Side-chain swaps in a nanobody against a DUF4398 domain protein

The target was a DUF4398 domain-containing protein from a Verrucomicrobiota bacterium, and the binder was a 119-residue nanobody. The starting design had no dependable modelled position on the target. All structures were computed, and every effect on binding reflects how a prediction model judged the interface, not a measurement.

Target sequence: MRTTKTTRATVICMVLSGCVALTACKRASDEPRLETKNPKVAASQLEQAFASAPSDVAEQAKAAAQAMQAGEYERAITSLEAVRGQENLTLEQGMAVHSSVVSMEAKLIQAIQAGDPNAKRAYELLKALKRN

Starting nanobody: QVKLQESGGGLVQPGGSLRLSCASSVPSVKFFFMGWYRQAPGKQRELVAGIFSDWLPFYADSVKGRFTISRDDAKNTVFLQMNSLTTEDTAVYYCNARRTAGGREVEYWGQGTQVTVSS

Co-folded model of the target and the binder:
């Protein structure tokens, strides 16, 4: 069945195509949203943005996303260095890397304030990644 | 009121160079993204280059290796160095900046600066 019927309103933005942020949402057609502070959301965006990348890059992005969801930020940052260093990143891929960095930074600052000794090392690695 | 001011456009011969600048009127407002879009007559606007607050740059394939984006956070200014220009780079170039305010993304555009590459 065609999904072009815009049952008014949100219902149709809900239904498909449909319900996706494609044709029914002109504002989203320019670019996806660029920033989240939630590492689990950023991890999903990262894996999705690199799903069509060459398999070695896609594997590194998946490893980073899995590490982010597990709270293993030092490993996530190490995998992100490999992903960020790739030539020919798309805008969506660049945005996903940015959201990953911002979301992890927010969590690492909180962990350092709570006295987690492992968070300081991960935070220094993250700062080094941002400067590169 | 945040306003973006572009400068640096003009007429240049093929193979030449131009440097675009875009400054925000309010230096204390920080952006997580600043970038350049361009629109040639009869074509859709396209993202040319962007730079995030974590200094991660992006370039469209058509300009990679020839264009370089950079930002000066102290001056809240983004630059686009354009080298090895061809007639296909002729377009109006627009500055774009984005920030989060009140939990929402807020986007700003400059009015555009013309770049013409012509013999």
């Amino acid at each position: 069945m065609r999904t072009t019927k815009t049952t008014r309103a949100t219902v149709i933005c809900m239904v498909l195509s449909g319900c996706v942020a494609l044709t029914a949402c002109k504002r989203a057609s320019d670019e996806p949203r660029l920033e989240t502070k939630n590492p689990k959301v950023a991890a999903s965006q990262l894996e999705q943005a690199f799903a069509s990348a060459p398999s070695d890059v896609a594997e590194q992005a998946k490893a980073a996303a899995q590490a982010m969801q597990a709270g293993e930020y030092e490993r996530a940052i190490t995998s992100l260095e490999a992903v960020r260093g790739q030539e020919n990143l798309t805008l969506e891929q660049g945005m996903a890397v940015h959201s990953s960095v911002v979301s992890m930074e927010a969590k690492l600052i909180q962990a350092i304030q709570a006295g987690d000794p492992n968070a300081k090392r991960a935070y220094e690695l993250l700062k080094a990644l941002k400067r590169n | 009121q945040v306003k973006l001011q572009e400068s640096g456009g003009g007429l240049v011969q093929p193979g030449g160079s131009l440097r675009l600048s875009c400054a925000s009127s309010v230096p204390s407002v920080k952006f997580f993204f600043m970038g350049w879009y361009r629109q040639a007559p009869g074509k859709q606007r396209e993202l040319v280059a962007g730079i995030f607050s974590d200094w991660l740059p992006f370039y469209a394939d058509s300009v990679k290796g020839r264009f370089t984006i950079s930002r000066d956070d102290a001056k809240n200014t983004v630059f686009l160095q354009m080298n090895s220009l061809t007639t296909e780079d002729t377009a109006v170039y627009y500055c774009n900046a984005r920030r989060t305010a009140g939990g929402r993304e807020v986007e700003y555009w400059g009015q555009g600066t013309q770049v013409t590459v012509s013999s």

Residues are numbered sequentially along each chain, not by an antibody scheme. Each step was compared with the parent, the best design up to that point.

Step 1, D54T/G103E/E107Q, was strongly favored by the calculation and became the parent. The nanobody now had a defined pose. In CDR2, Thr54 hydrogen-bonded to the target's His98, packed against His98 and Val101, and made a backbone-mediated hydrogen bond with target Arg84. Threonine offers a hydroxyl and a methyl group, which plausibly suited this partly polar, partly greasy helix surface better than a charged aspartate. In CDR3, Glu103 only grazed target Leu34 and Gln107 made no lasting contact. Thr54 was the likeliest contributor, though it was not tested alone.

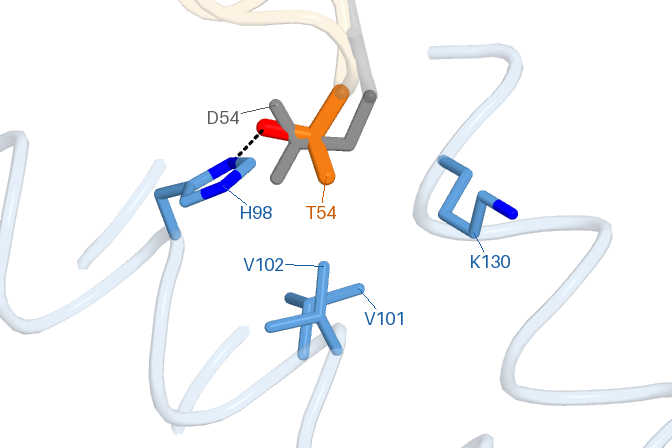
D54T beside target His98, Val101, Val102 and Lys130, with the old side chain gray, the new one orange and target residues blue. Each close-up shows one of several predicted models, with close polar atoms joined by dashes; the text follows the consensus of the predictions, so the two can differ.

Step 2, T54P/T100N, ranked worse. Proline has neither a hydroxyl nor a backbone NH, and the hydrogen bonds and packing of Thr54 disappeared. Asn100 in CDR3 improved on threonine's light touch, packing against target Leu34 and Glu35 and bonding to the Glu35 backbone, while binder Trp55 picked up target Arg84 and Val101. These gains apparently fell short of the cost, and the parent stayed.

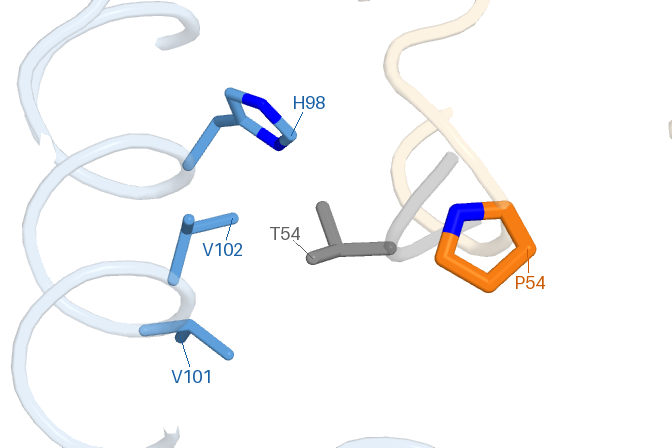
T54P near target His98, Val101 and Val102.

Step 3, F32I/F52W/T54A, underperformed badly in silico, leaving no reliable pose. In the parent, Phe32 of CDR1 had rested on target Glu35 and Met95, and Phe52 of CDR2 on target Leu91, Gly94, Met95 and His98. Isoleucine removed one flat ring, tryptophan enlarged the other, and alanine took away the Thr54 hydroxyl. Any of these could have upset the fit.

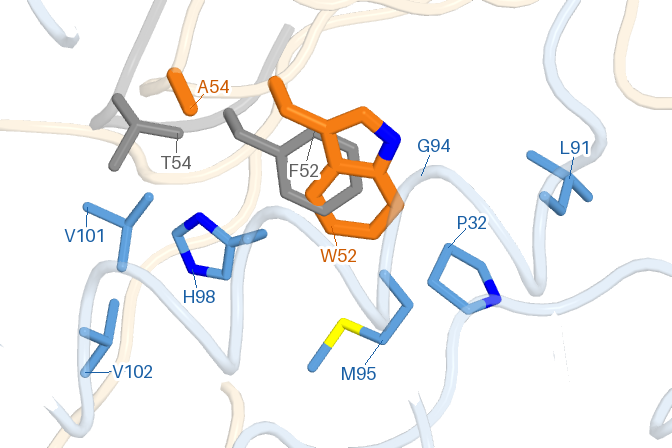
F52W and T54A with target Leu91, Gly94, Met95, His98 and Val101.

Step 4, T54N/F58I/E105M, was predicted to bind far better and became the new parent, in a shifted pose. In CDR2, Phe58 had lain against target Thr90 and Leu91, whereas Ile58 sat against Leu89 and Leu91, a natural match of aliphatic side chains. Binder Trp55 gained target Arg84 and Val101, and binder Phe32 traded target Glu35 for Leu34. Met105 in CDR3 merely brushed target Pro32, as glutamate had brushed Arg33 and Leu34. There were losses too: Asn54 kept none of threonine's contacts, and framework Lys64 lost its hydrogen bond to target Asn88. Better hydrophobic packing may have outweighed them, but no single swap could be credited.

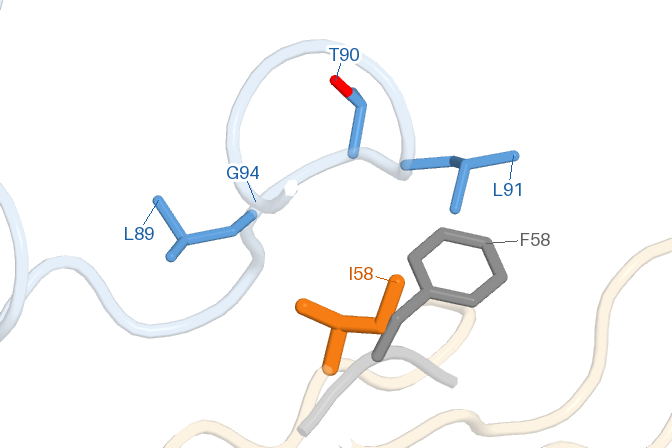
F58I beside target Leu89, Thr90, Leu91 and Gly94.

Step 5, F32W/F33I/I58V, was far inferior by the score, and the model could no longer place the binder with confidence. Phe32 had covered target Leu34 and Met95, while Phe33 and Ile58 had both met target Leu91. Shrinking those two together probably left that leucine poorly covered, and tryptophan may have been too bulky at 32.

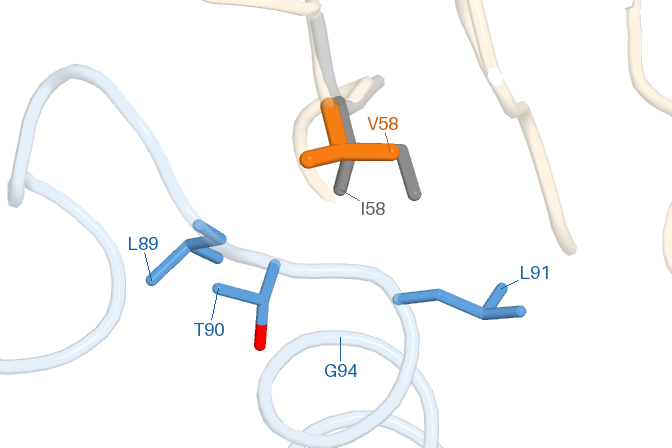
I58V, laid onto the parent's pose, with target Leu89, Thr90, Leu91 and Gly94.

Step 6, F32V/L56T/M105V, also ranked much worse and gave no settled pose. Leu56 in CDR2 had packed against target Arg84, Gly94 and Val97. Glycine leaves an opening on a helix face that a leucine can fill, and the shorter, more polar threonine likely could not. Valine also removed the Phe32 ring from target Leu34 and Met95, whereas Met105 had little contact to lose.

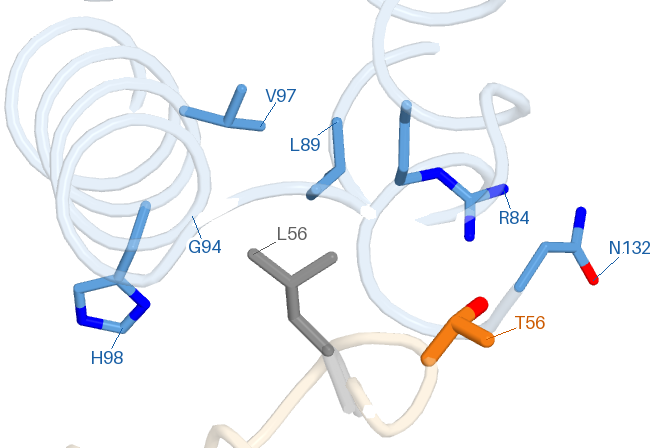
L56T near target Arg84, Leu89, Gly94 and Val97.

The calculation strongly disfavored step 7, W55Y/M105E. Trp55 in CDR2 had spanned target Arg84, Val101 and Lys130, its broad ring suited to the long carbon stems of arginine and lysine. In the shifted pose, Tyr55 only skimmed Arg84, and Glu105 stayed at the margin near target Pro32 and Leu34. With Asn54 also making no steady contact, this part of CDR2 seemed to be left with little grip.

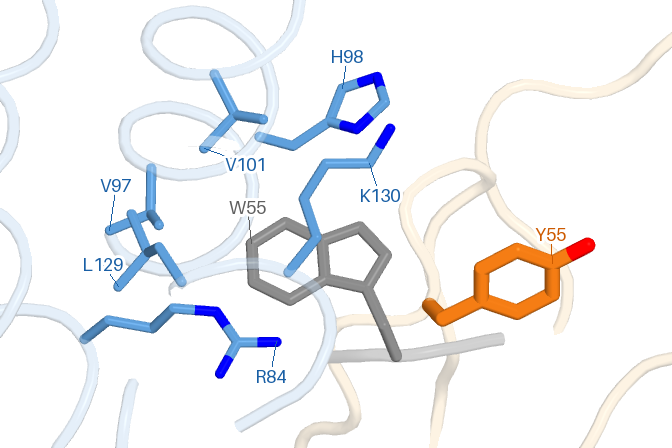
W55Y with target Arg84, Val101, Leu129 and Lys130.

Step 8, F52V/W55Y/Y59F, underperformed the parent. The pose moved, but Val52 still met target Gly94, Met95 and His98, as phenylalanine had. Tyr55 lay against target Arg84, Leu129 and Lys130, without tryptophan's Val101 contact, and binder Ser53 gained a hydrogen bond to target His98. Phe59 lost tyrosine's faint contact with target Asn88 and Leu89, and framework Asp61 lost its bond to Asn88. Smaller side chains and a looser hold on that target loop may together explain the drop.

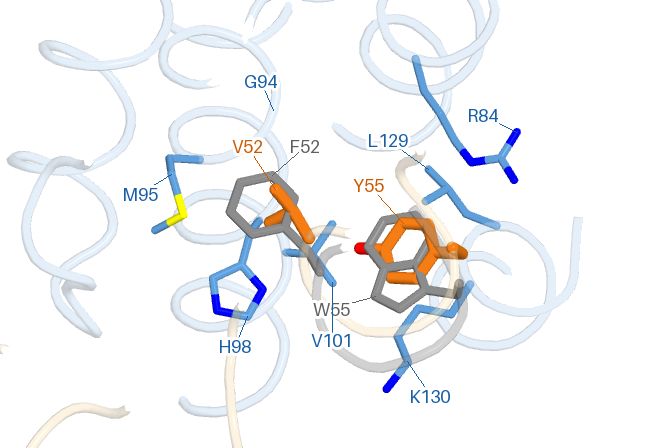
W55Y and F52V with target Arg84, Gly94, Met95, His98, Leu129 and Lys130.

Step 9, F32H/F33L/I58A, was predicted to bind much worse, with no trustworthy pose. Histidine put a polar ring where Phe32 had met target Leu34 and Met95. Leucine and alanine cut back the binder's cover over target Leu91, and alanine probably could not reach Leu89. This was the second variant to trim positions 33 and 58 together and lose the pose.

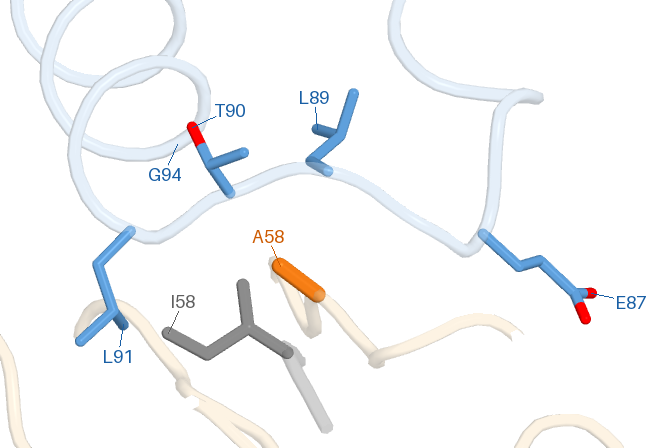
I58A beside target Leu89, Thr90 and Leu91.

Step 10, F52Y/W55F, ranked far below the parent and had no clear placement. Both swaps kept an aromatic ring, but that was not enough. An added hydroxyl at 52 may have been hard to accommodate against target Gly94, Met95 and His98, and phenylalanine offered less surface than tryptophan to target Arg84, Val101 and Lys130.

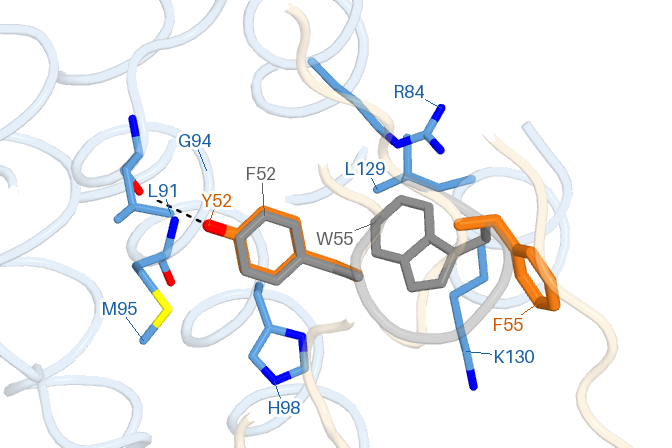
F52Y and W55F with target Arg84, Gly94, Met95, His98 and Lys130.

Step 11, F52T/L56Q, was heavily disfavored, and its pose was uncertain. Phe52 and Leu56 had both packed at target Gly94, with Met95 and Val97 among their other partners. Polar replacements would have to shed water there with few hydrogen-bond partners in return, a likely reason for the loss.

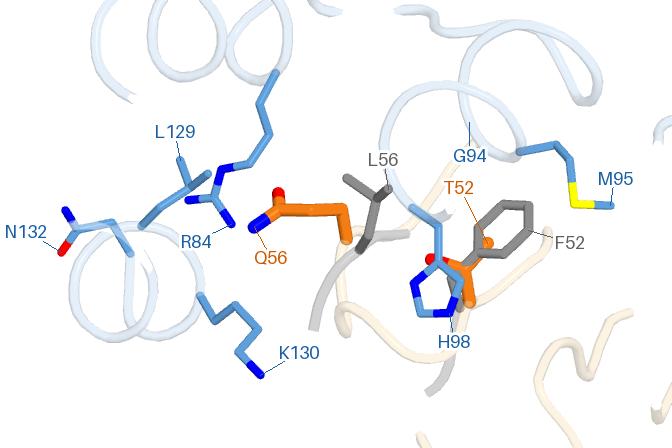
L56Q and F52T, laid onto the parent's pose, near target Arg84, Gly94, Met95 and His98.

Step 12, F52Q/S53L/L56Y, was much inferior by the score and likewise found no firm pose. Glutamine made position 52 polar, tyrosine put a larger ring where Leu56 had fitted against target Gly94 and Val97, and leucine added bulk where Ser53 had just grazed target His98. Both polarity and crowding could have contributed.

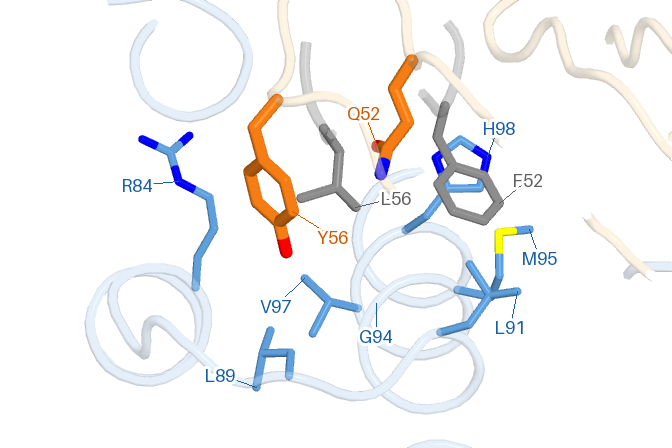
L56Y and F52Q with target Arg84, Gly94, Met95, Val97 and His98.

Step 13, S53Y/I58F/R98H, underperformed by a wide margin. In a shifted pose, Tyr53 reached much further than serine, hydrogen-bonding to target His98 and packing against His98, Val101 and Lys130. Binder Asn54 bonded to the backbone of target Arg131. However, Trp55 exchanged target Val101 and Lys130 for Leu129, Phe32 left target Leu34, and Phe58 touched target Thr90 instead of the two leucines. The binder's own His98, in CDR3, lost arginine's slight contact with target Leu91. The new contacts seem to have displaced more useful ones.

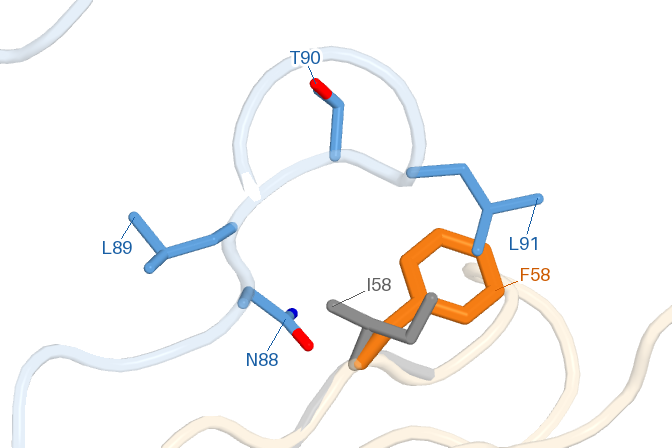
I58F, with the parent laid onto the new pose, beside target Asn88, Leu89, Thr90 and Leu91.

Step 14, F52I/W55G, ranked much worse, without a credible pose. Glycine removed the whole side chain that had bridged target Arg84, Val101 and Lys130, and probably loosened CDR2. Isoleucine kept position 52 hydrophobic but offered no flat face to target Gly94, Met95 and His98.

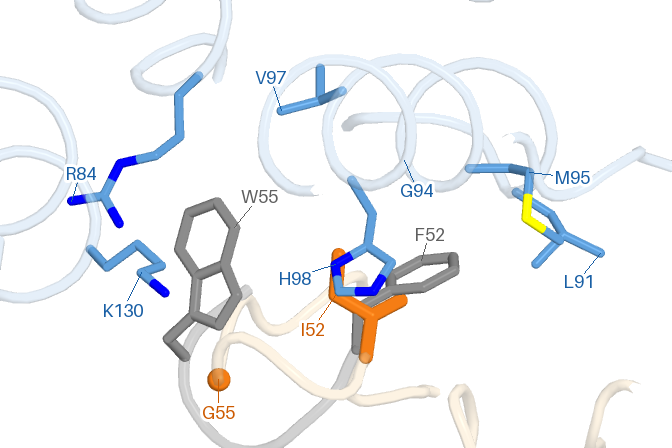
F52I and W55G, laid onto the parent's pose, with target Arg84, Gly94, Met95, His98 and Lys130.

For step 15, F32L/S53Y/L56P, the prediction was far worse binding and no stable placement. Proline could have bent CDR2 while withdrawing leucine's reach to target Arg84, Gly94 and Val97. Tyr53 again added bulk beside target His98, and Leu32 replaced the ring that had lain on target Leu34 and Met95.

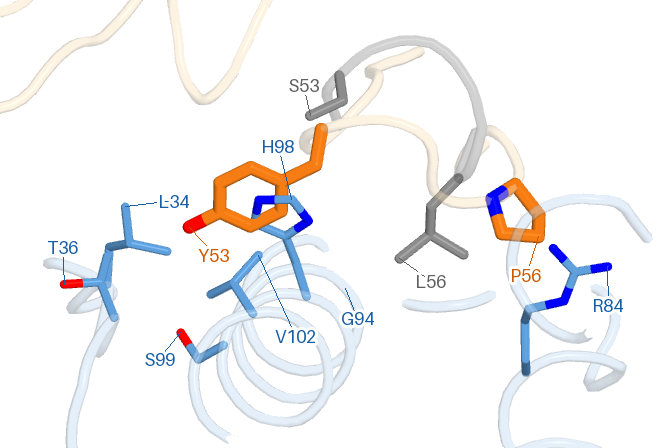
L56P and S53Y, laid onto the parent's pose, near target Arg84, Gly94, His98 and Val102.

Step 16, F32Y/W55Q/T100Y, was sharply disfavored by the calculation, and the pose was again unresolved. Glutamine gave up the aromatic surface facing target Arg84, Val101 and Lys130. Phe32 and Thr100 had both packed on target Leu34, so two tyrosines may have crowded that spot.

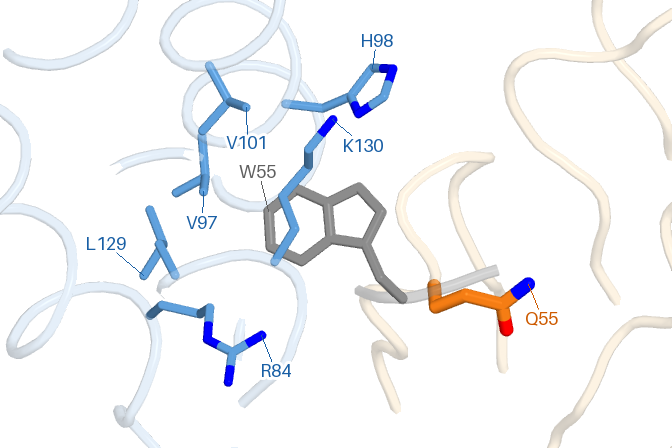
W55Q, laid onto the parent's pose, with target Arg84, Val101 and Lys130.

Step 17, F33Y/S53A/R104E, ranked far worse. Tyr33 kept phenylalanine's contact with target Leu91, Ala53 brushed target Lys130 where serine had brushed His98, and CDR3 position 104 had no steady contact with either charge. Yet the pose shifted, pulling binder Trp55 off target Val101 and Lys130, and binder Leu56 off target Gly94. Those losses may account for the drop, but the contacts did not show which swap caused them.

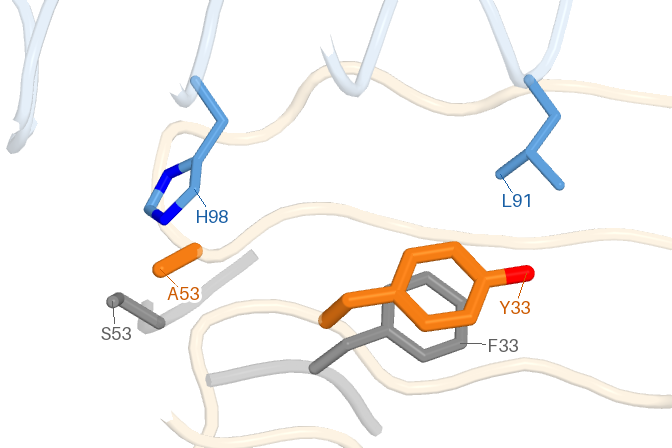
F33Y and S53A with target Leu91 and His98.

Step 18, N54T/W55Y, outperformed the parent in silico and replaced it. Where asparagine had made no steady contact, Thr54 hydrogen-bonded to target His98 and packed against His98, Val101 and Lys130. Tyr55 only skimmed target Arg84 and Lys130. As the pose shifted, binder Phe32 moved from target Leu34 back to Glu35, and binder Met105 settled against target Pro32. Tyr55 had appeared in two disfavored variants alongside Asn54. Here threonine seemed to take over Val101 and Lys130 from tryptophan, which may have made the smaller ring acceptable.

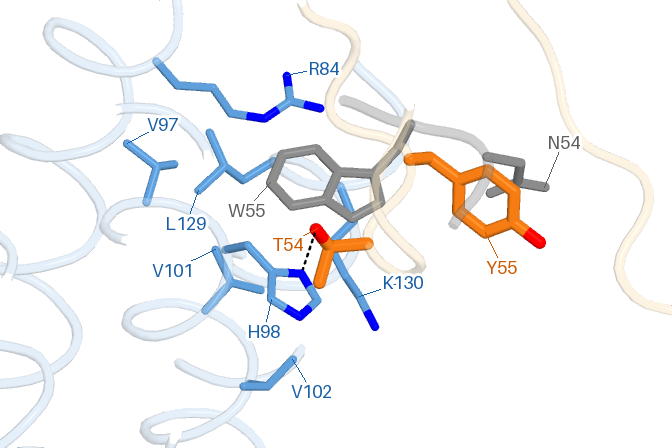
W55Y and N54T with target Arg84, His98, Val101 and Lys130.

The step 18 design was the best overall. It carried D54T/W55Y/F58I/G103E/E105M/E107Q relative to the start, ranked far above it, and had a confidently predicted interface.

Final nanobody: QVKLQESGGGLVQPGGSLRLSCASSVPSVKFFFMGWYRQAPGKQRELVAGIFSTYLPIYADSVKGRFTISRDDAKNTVFLQMNSLTTEDTAVYYCNARRTAGERMVQYWGQGTQVTVSS

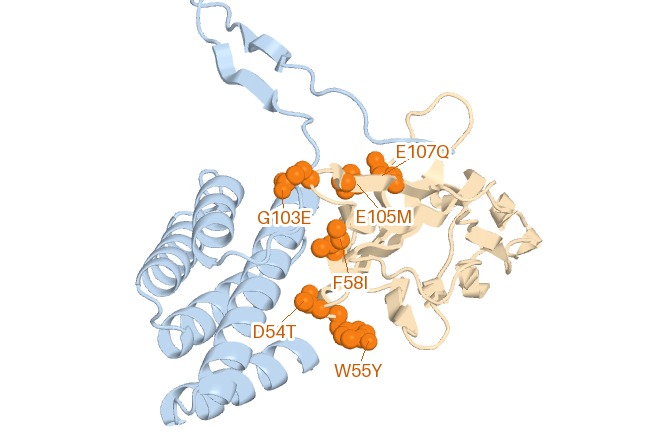
The whole final complex, with the target pale blue, the binder pale orange and side chains that differ from the start shown as orange spheres.

Overall, the predictions favored a mostly hydrophobic surface, built from CDR2 and CDR1, against the target helix from Leu91 to Val101. They favored phenylalanine at binder position 32 against target Met95 and His98, at 33 against Leu91, and at 52 over Gly94, Met95 and His98. Leucine at 56 suited the patch formed by target Arg84, Leu89, Gly94 and Val97, and isoleucine at 58 suited Leu89 and Leu91. At 54, the best design used threonine to bond to target His98 and cover Val101 and Lys130; with asparagine there, the calculation preferred keeping tryptophan at 55. At the rim, framework Asp61 bonded to target Asn88, framework Lys64 packed on target Glu87, and Met105 rested on target Pro32.

The predictions disfavored variants that made positions 32, 52 or 56 smaller, larger or more polar, trimmed 33 and 58 together, put bulk at 53, stripped the ring from 55, or placed proline at 54 or 56. Because every step combined swaps, these preferences describe combinations more securely than individual residues.